Researcher: The target is a eukaryotic peptide-methionine (R)-S-oxide reductase.

Target sequence: MASGGSSKQRSEEEWRAILSPEQFRILRQKGTELPGTGEYNKFKADGVYNCAGCGTPLYKSDTKFDSGCGWPAFFEGLPGAINRTPDPDGRRVEITCAACGGHLGHVFKGEGFKTPTDERHCVNSVSIKFTPAS

Starting binder: VLKEYYTKEEYEEILKLAMEILEEYPEYFKSEEDRLNFAKFAVLWFLYKYGSEENIAYFYDDFNYHPDLKMMKLAEKVVEKLKEILQ

Predicted structure:
Amino acid sequence: MASGGSSKQRSEEEWRAILSPEQFRILRQKGTELPGTGEYNKFKADGVYNCAGCGTPLYKSDTKFDSGCGWPAFFEGLPGAINRTPDPDGRRVEITCAACGGHLGHVFKGEGFKTPTDERHCVNSVSIKFTPAS
Amino acid sequence: VLKEYYTKEEYEEILKLAMEILEEYPEYFKSEEDRLNFAKFAVLWFLYKYGSEENIAYFYDDFNYHPDLKMMKLAEKVVEKLKEILQ
Repeated sequence: MASGGSSKQRSEEEWRAILSPEQFRILRQKGTELPGTGEYNKFKADGVYNCAGCGTPLYKSDTKFDSGCGWPAFFEGLPGAINRTPDPDGRRVEITCAACGGHLGHVFKGEGFKTPTDERHCVNSVSIKFTPAS
Repeated sequence: VLKEYYTKEEYEEILKLAMEILEEYPEYFKSEEDRLNFAKFAVLWFLYKYGSEENIAYFYDDFNYHPDLKMMKLAEKVVEKLKEILQ
């Protein structure tokens, strides 16, 4: 499949037909999964995290880190994979899959984590699907 | 004594306690609604640590909130105070 910003648009009716109710709520309706419950919250393995909606690669496992905040955290997305949009309330910056517009979560800057970018992409596990390296 | 399951009425009391604790941190919130949304997160985090997944799902409120580190540290303070009150 193409990656890096290729459009994979569907109607919301089409998305509802192929996504689970929880995936639809989070990816399309901008919901947030329960803290601490996500499949990838404490998960560690070598590979790639893809958009659960459209399959576009989003994050490499070597950018994942333990933030202690109850959701998977990454310090950097793959080139062109992640769009950023300030929330209407002006406090947070939403991150979405650039290919399909699926809601991933939010990104924070300047928190002082010992990572190369000092950014934290705080991502719902439901929004992503892991593919092992080998 | 901490429970594995809280009734709806007990949840509302715990949420009220979280709101009262957060009155000590007014600089963190722009409005009462903001404080309430964060209080709901803090109570869910409390239930994650000391309740059950079923109990969390019962009280889940569909809000779009990922805390920054500063807010996560505040949530941990609220959780510890709730534990002390309810223990």

Modeller: All structures here are computed rather than measured, so every effect on binding is a prediction.

Researcher: Is the binder with L44V and L69W a weaker or stronger partner for the target?

Modeller: Apparently neither, in the predictions, so the starting binder remains the working design. The smaller Val44 still rests against target Leu34 and Pro35. Trp69 keeps the backbone hydrogen bond to target Glu111 and the contacts with Glu111 and Phe113, but its large ring finds no new partner.

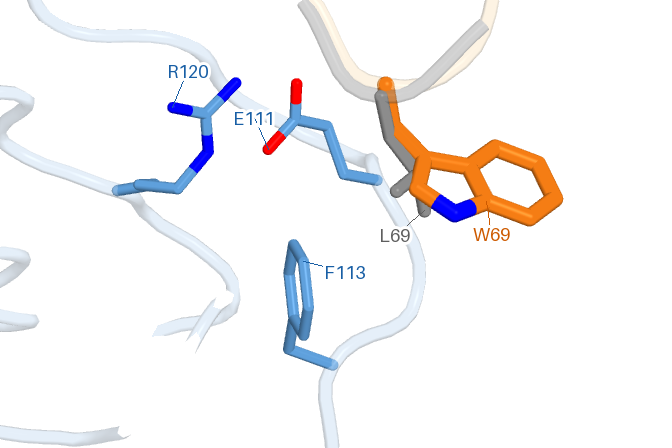
L69W beside target Glu111, Phe113 and Arg120, with the old side chain gray, the new one orange and target residues blue. Each close-up shows one of several predicted models, with close polar atoms joined by dashes; the text follows the consensus of the predictions, so the two can differ.

Researcher: Is binding lost with Y48Q and D68S?

Modeller: No, a gain is predicted, and both edits stay. Gln48 shifts its packing and hydrogen bond from target Gly36 to Pro35, while Ser68 meets target Phe108 as aspartate does. Binder Phe63 also picks up target Glu33. Either edit could be responsible.

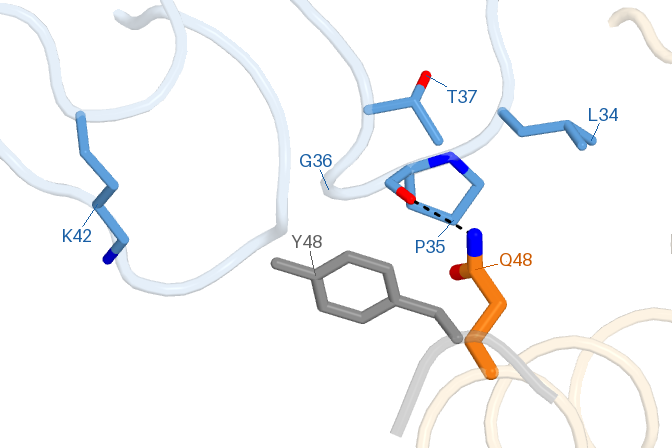
Y48Q near target Leu34, Pro35 and Gly36.

Researcher: Do K30S and N64K bring stronger binding than the working design's?

Modeller: Yes, stronger binding is predicted, and both carry forward. Ser30 removes a positive charge beside target Arg91 and hydrogen-bonds to target Asp89, which plausibly helps, although binder Asp34 loses its salt bridge to Arg91. Lys64 gives up packing against target Gly31 and only skims that loop.

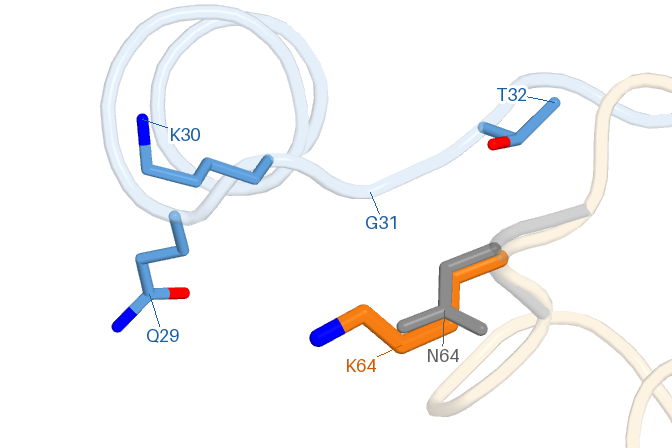
N64K beside target Gln29, Lys30, Gly31 and Thr32.

Researcher: Is binding better after D34L and F41W, or not?

Modeller: It's predicted to be far worse, with no reliable placement of the binder. Binder Phe41 lies against target Pro35 and Trp71, where tryptophan may be too large, but leucine near the charged target Asp89 could also be at fault.

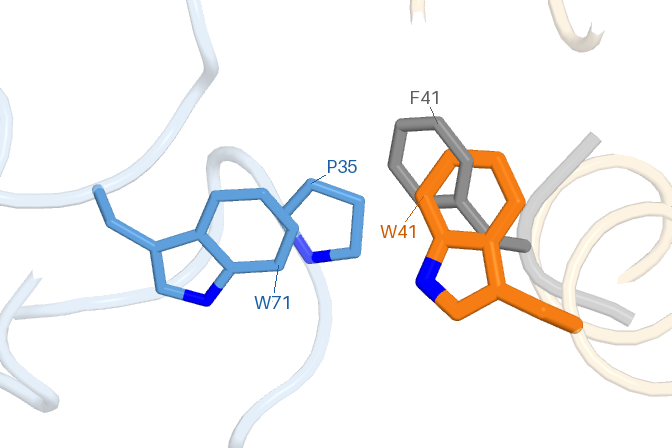
F41W with target Pro35 and Trp71.

Researcher: Do D34T and L69M make a weaker or stronger partner?

Modeller: Neither, as modelled, so they aren't kept. Thr34 removes a like charge near target Asp89, and Met69 adds contact with target Cys69. However, binder Trp45 and Gln48 lose their packing against target Pro35, perhaps offsetting that.

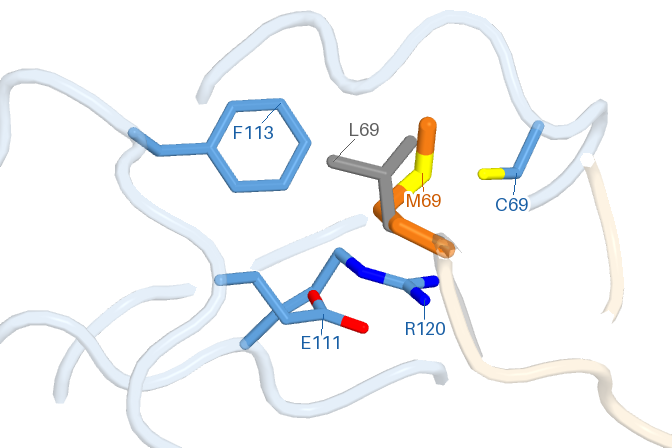
L69M among target Cys69, Glu111 and Phe113.

Researcher: Is binding lost with M71Q?

Modeller: Yes, predicted binding declines sharply. Binder Met71 has no lasting target contact, and Gln71 only grazes target Arg92. Binder Tyr60 even gains hydrogen bonds to target Glu22 and Arg25, so the contacts don't explain the drop.

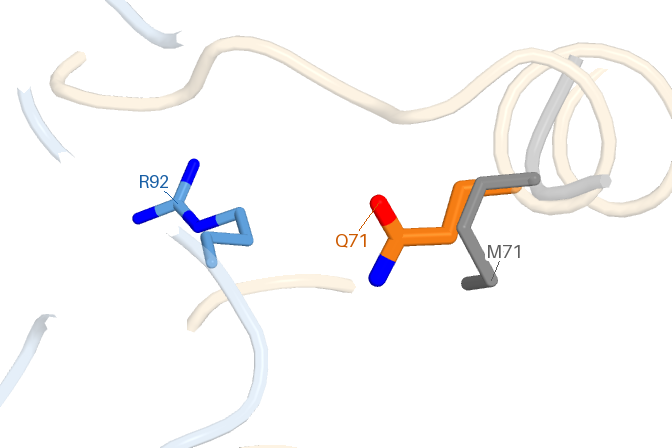
M71Q near target Arg92.

Researcher: Does H66M bring about stronger binding?

Modeller: Yes, computed binding strengthens, and this becomes the working design. Like histidine, Met66 nestles among target Thr32, Trp71, Gly105 and Cys122. It gives up a hydrogen bond to target Asn124, but packs against that residue and Val123, while its backbone bonds to target Arg92. The flexible, nonpolar chain probably fits this pocket better than histidine's ring.

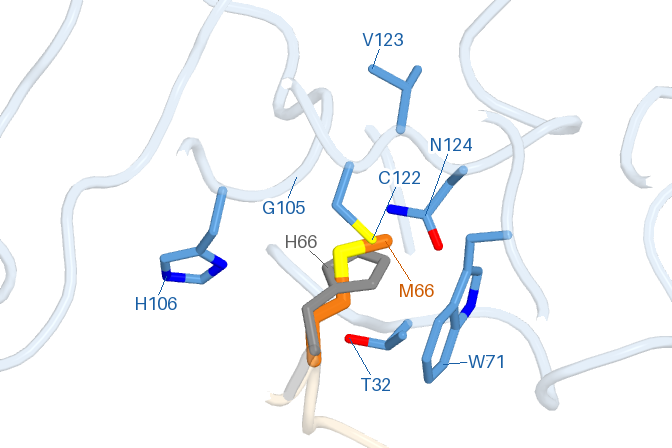
H66M among target Thr32, Trp71, Cys122, Val123 and Asn124.

Researcher: Is binding better after Y28L, A57L, D61T and M66S, or not?

Modeller: Not better; the prediction is about unchanged, and the working design stands. Ser66 trades methionine's broad packing for contact and a hydrogen bond with target His106, possibly a workable substitute, though the other edits could mask a cost. Leu28 and Leu57 remain peripheral, and Thr61 keeps the backbone bond to target Arg25.

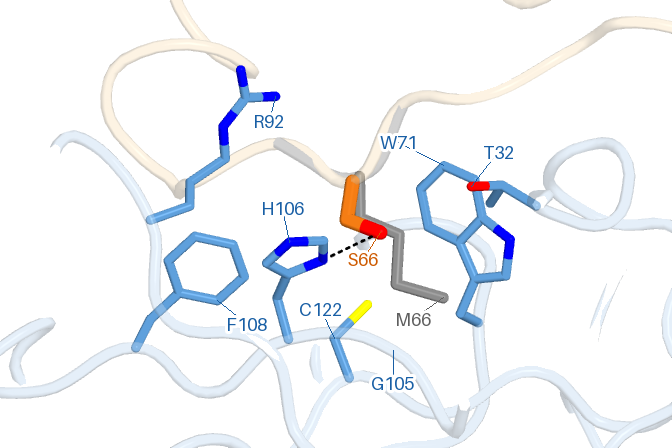
M66S with target Thr32, Trp71 and His106.

Researcher: Is the design with D61E and M71Q a weaker or stronger partner?

Modeller: Weaker, the predictions suggest. Glu61 loses the backbone bond to target Arg25, and binder Met66 loses target Val123 and Asn124. Since M71Q alone is already costly, Glu61 can't be singled out.

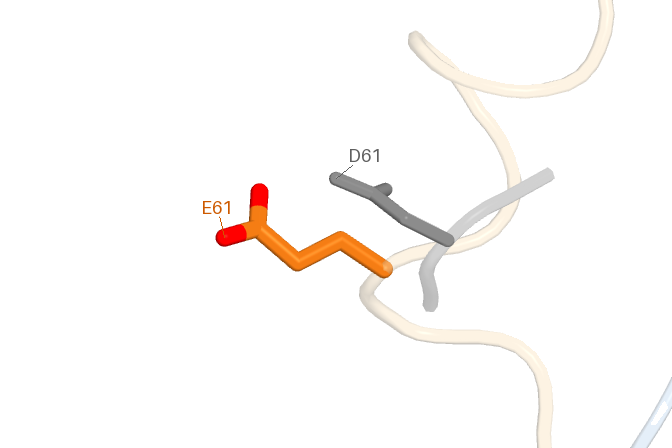
D61E, with no target residue close enough to be drawn.

Researcher: Is binding lost with S68D and L69P?

Modeller: Yes, modelled binding falls steeply. Proline has no amide hydrogen to donate, which likely explains why Pro69 loses the backbone bond to target Glu111. It also leaves target Phe113, while Asp68 comes off target Phe108.

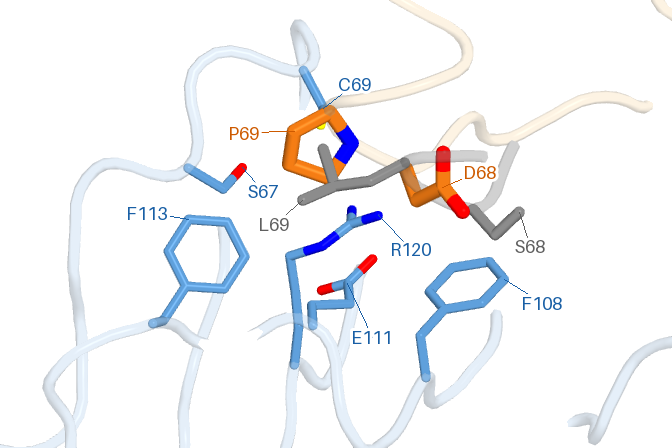
L69P and S68D near target Phe108, Glu111, Phe113 and Arg120.

Researcher: Do Q48Y and M66H give stronger binding than the working design's?

Modeller: No, predicted binding weakens greatly. Tyr48 returns to target Gly36 and loses the bond to Pro35's backbone. His66 regains its bond to target Asn124 but loses Val123 and Arg92. This agrees with the earlier preference for methionine.

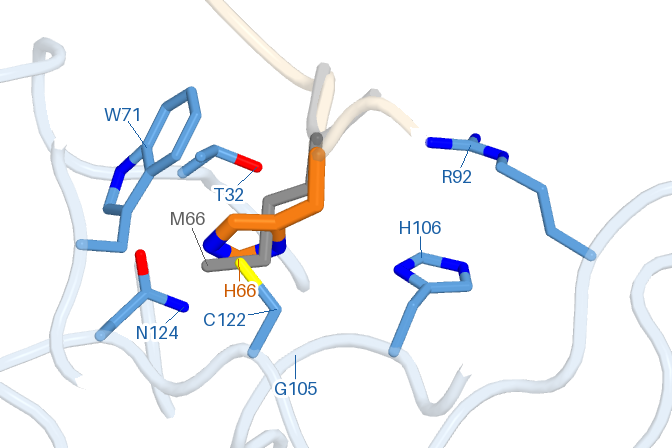
M66H among target Thr32, Trp71, Cys122 and Asn124.

Researcher: Is binding better after Q48Y and S68D, or not?

Modeller: It's worse, as computed. Tyr48 again forfeits the bond to target Pro35. Asp68 still touches target Phe108, but elsewhere binder Ser30 lets go of target Asp89. The result supports Gln48 and Ser68 as a pair without separating them.

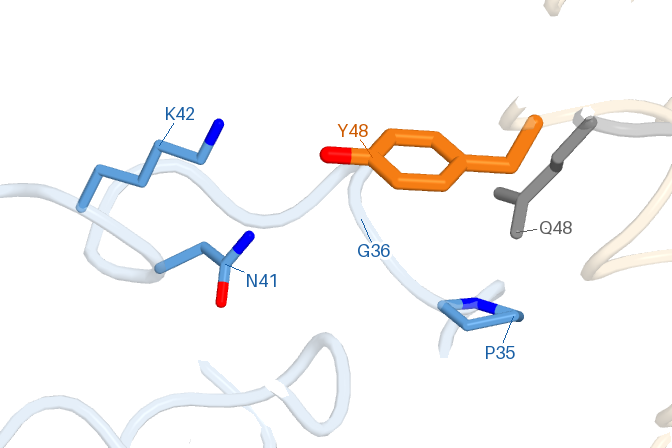
Q48Y beside target Pro35 and Gly36.

Researcher: Do Y28D, K64D, M66Y and L69D make a weaker or stronger partner?

Modeller: Much weaker, it appears, with no dependable complex predicted. Tyr66 may crowd the pocket, and Asp69 would put a negative charge beside target Glu111, but both explanations are guesses.

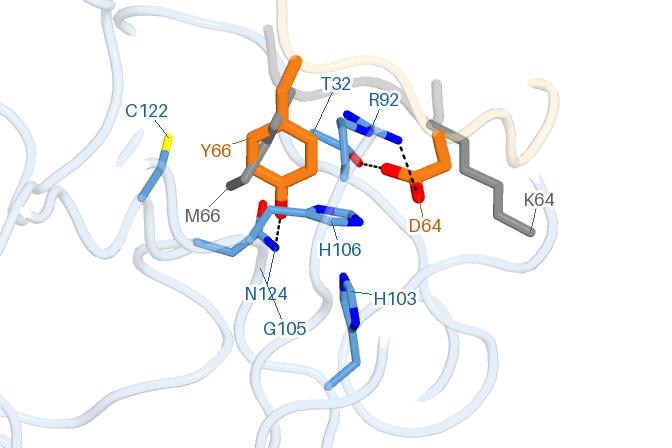
M66Y and K64D near target Thr32, Arg92, His106 and Cys122.

Researcher: Is binding lost with F29L and L69F?

Modeller: Yes, it's expected to decline. Phe69 only reproduces leucine's contacts, while Leu29 loses a faint touch with target Arg91. Packing also disappears between binder Ser30 and target Asp89, and between binder Phe63 and target Trp71, so the cost may be indirect.

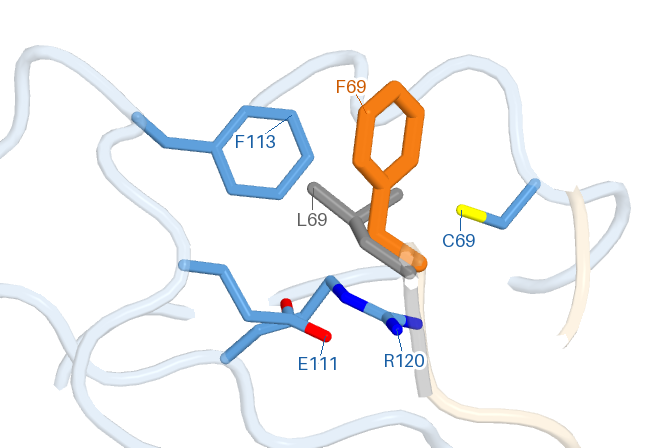
L69F beside target Cys69, Glu111 and Phe113.

Researcher: Do S30Q, D34Y, F63W and S68D bring stronger binding?

Modeller: No, modelled binding weakens, even though Gln30 and Tyr34 both engage target Arg91. Trp63 keeps the backbone bonds to target Arg25 and Thr32 but sheds contact with Glu33, Pro35 and Trp71. No single edit can be blamed.

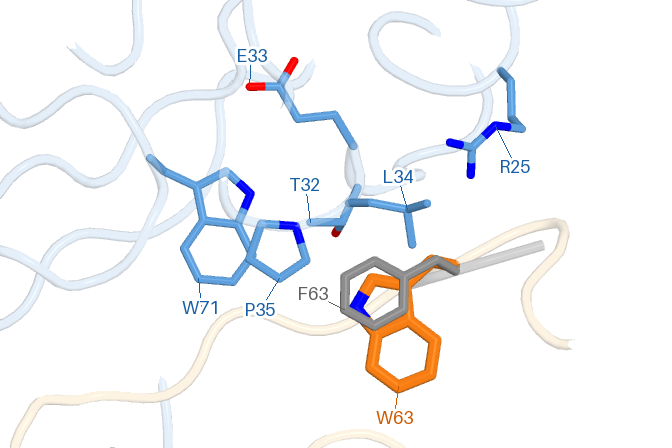
F63W with target Arg25, Thr32, Leu34 and Trp71.

Researcher: Is binding better after W45M, G51A, F63L and M71Q, or not?

Modeller: Better, yes, by prediction, and all four enter the working design. Leu63 holds the same backbone bonds, with its packing narrowed to target Thr32 and Leu34, and binder Gln48 now reaches that leucine too. Met45 and Ala51 have no consistent target contact, and Gln71 only brushes target Arg91 and Arg92. These contacts don't clearly explain the gain, or why M71Q is tolerated in this company.

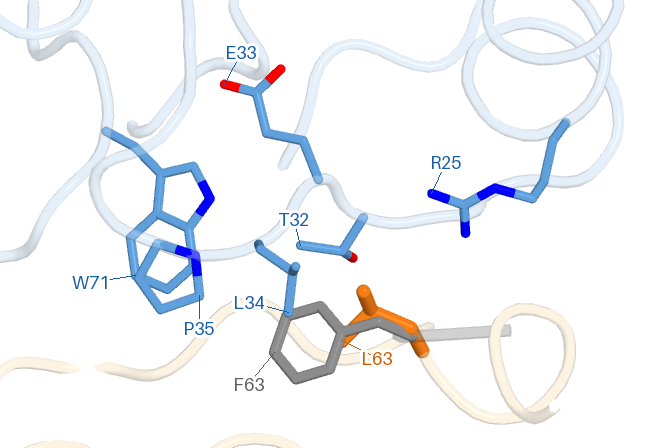
F63L with target Arg25, Thr32 and Leu34.

Researcher: Is the design with Y60L, L63Y, P67R and M72L a weaker or stronger partner?

Modeller: Far weaker, as predicted. Leu60 and Tyr63 lose their backbone bonds to target Arg25, and Tyr63 also loses the one to Thr32. Arg67 abandons target Trp71 and brings a positive charge near target Arg92. Leu72 keeps Trp71 but exchanges target Pro35 for Cys69. Several losses probably add up.

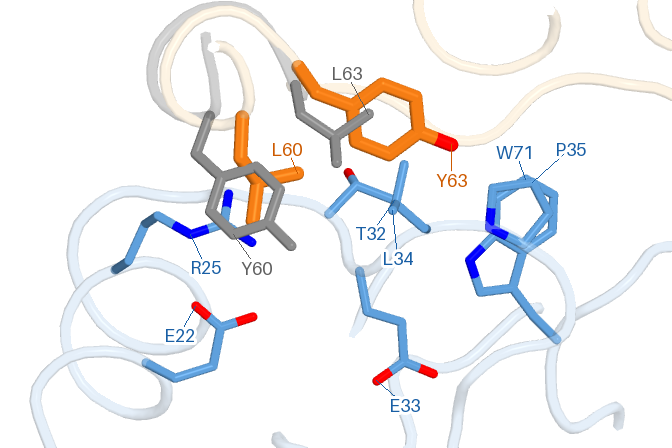
L63Y and Y60L near target Arg25, Thr32 and Leu34.

Researcher: Is binding lost with I56E, Y60F, L63E and S68Y?

Modeller: Yes, predicted binding drops heavily, and the binder's position becomes uncertain. Binder Ile56 and Leu63 both cover target Leu34, a nonpolar surface likely to suit glutamates poorly, though the other edits may contribute.

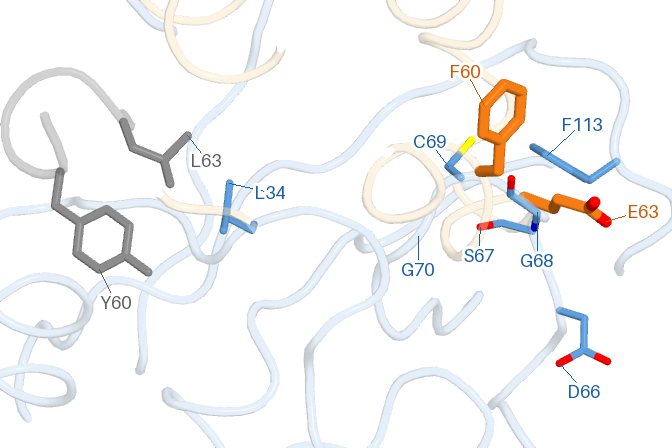
L63E and Y60F laid onto the earlier design's pose, with target residues including Leu34, Cys69 and Phe113.

Researcher: Do S30R, Q48I, Y60E and M66T bring stronger binding than the working design's?

Modeller: No, computed binding is far weaker. Arg30 puts a positive charge back beside target Arg91, Ile48's side chain cannot hydrogen-bond to target Pro35, and Glu60 loses target Arg25. Thr66 bonds to target His106 but leaves Thr32 and Trp71. Any of these could matter.

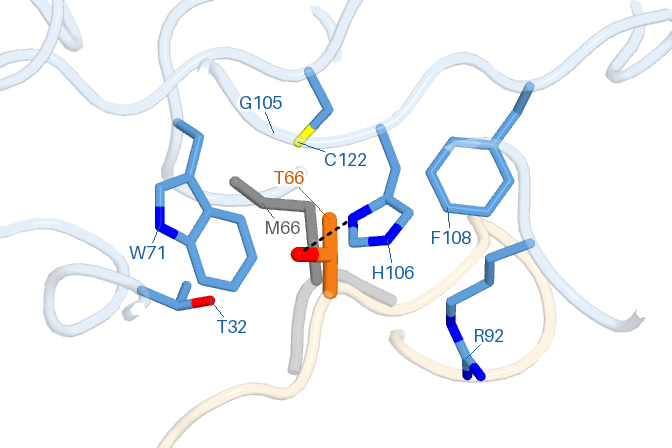
M66T among target Trp71, His106, Phe108 and Cys122.

Researcher: Which design comes out best overall?

Modeller: The one carrying K30S, W45M, Y48Q, G51A, F63L, N64K, H66M, D68S and M71Q. It is predicted to bind far better than the start, with a confidently modelled interface.

Its sequence: VLKEYYTKEEYEEILKLAMEILEEYPEYFSSEEDRLNFAKFAVLMFLQKYASEENIAYFYDDLKYMPSLKQMKLAEKVVEKLKEILQ

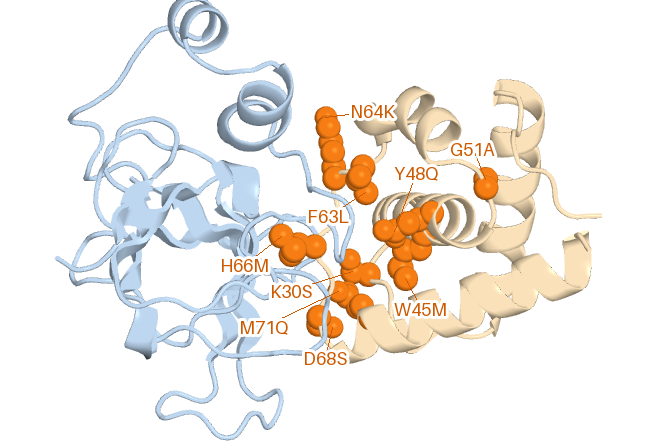
The whole final complex, with the target pale blue, the binder pale orange and side chains that differ from the start as orange spheres.

Researcher: What does this target want from a binder?

Modeller: The predictions favor a binder whose stretch from 63 to 69 makes backbone hydrogen bonds to target Arg25, Thr32, Arg92, Arg120 and Glu111. Within it, methionine over histidine at 66, in the pocket by target Trp71 and Cys122, is the only gain traced to a single edit. Leucine or phenylalanine suits binder position 63, and leucine suffices at 69, where larger side chains show no advantage.

Around that stretch, the favored design has nonpolar contacts: binder Phe41, Pro67 and Met72 against target Trp71, and binder Ile56 and Leu63 against target Leu34. Binder Tyr60 lies along target Arg25. Neutral polar side chains are favored at binder Ser30, Gln48 and Ser68, though that evidence comes from combined edits.

With the same caution, the predictions argue against positive charges near target Arg91 and Arg92, acids over target Leu34, and proline at binder position 69. Glutamine at binder position 71 depends on context, since it is predicted to be costly alone yet belongs to the best design.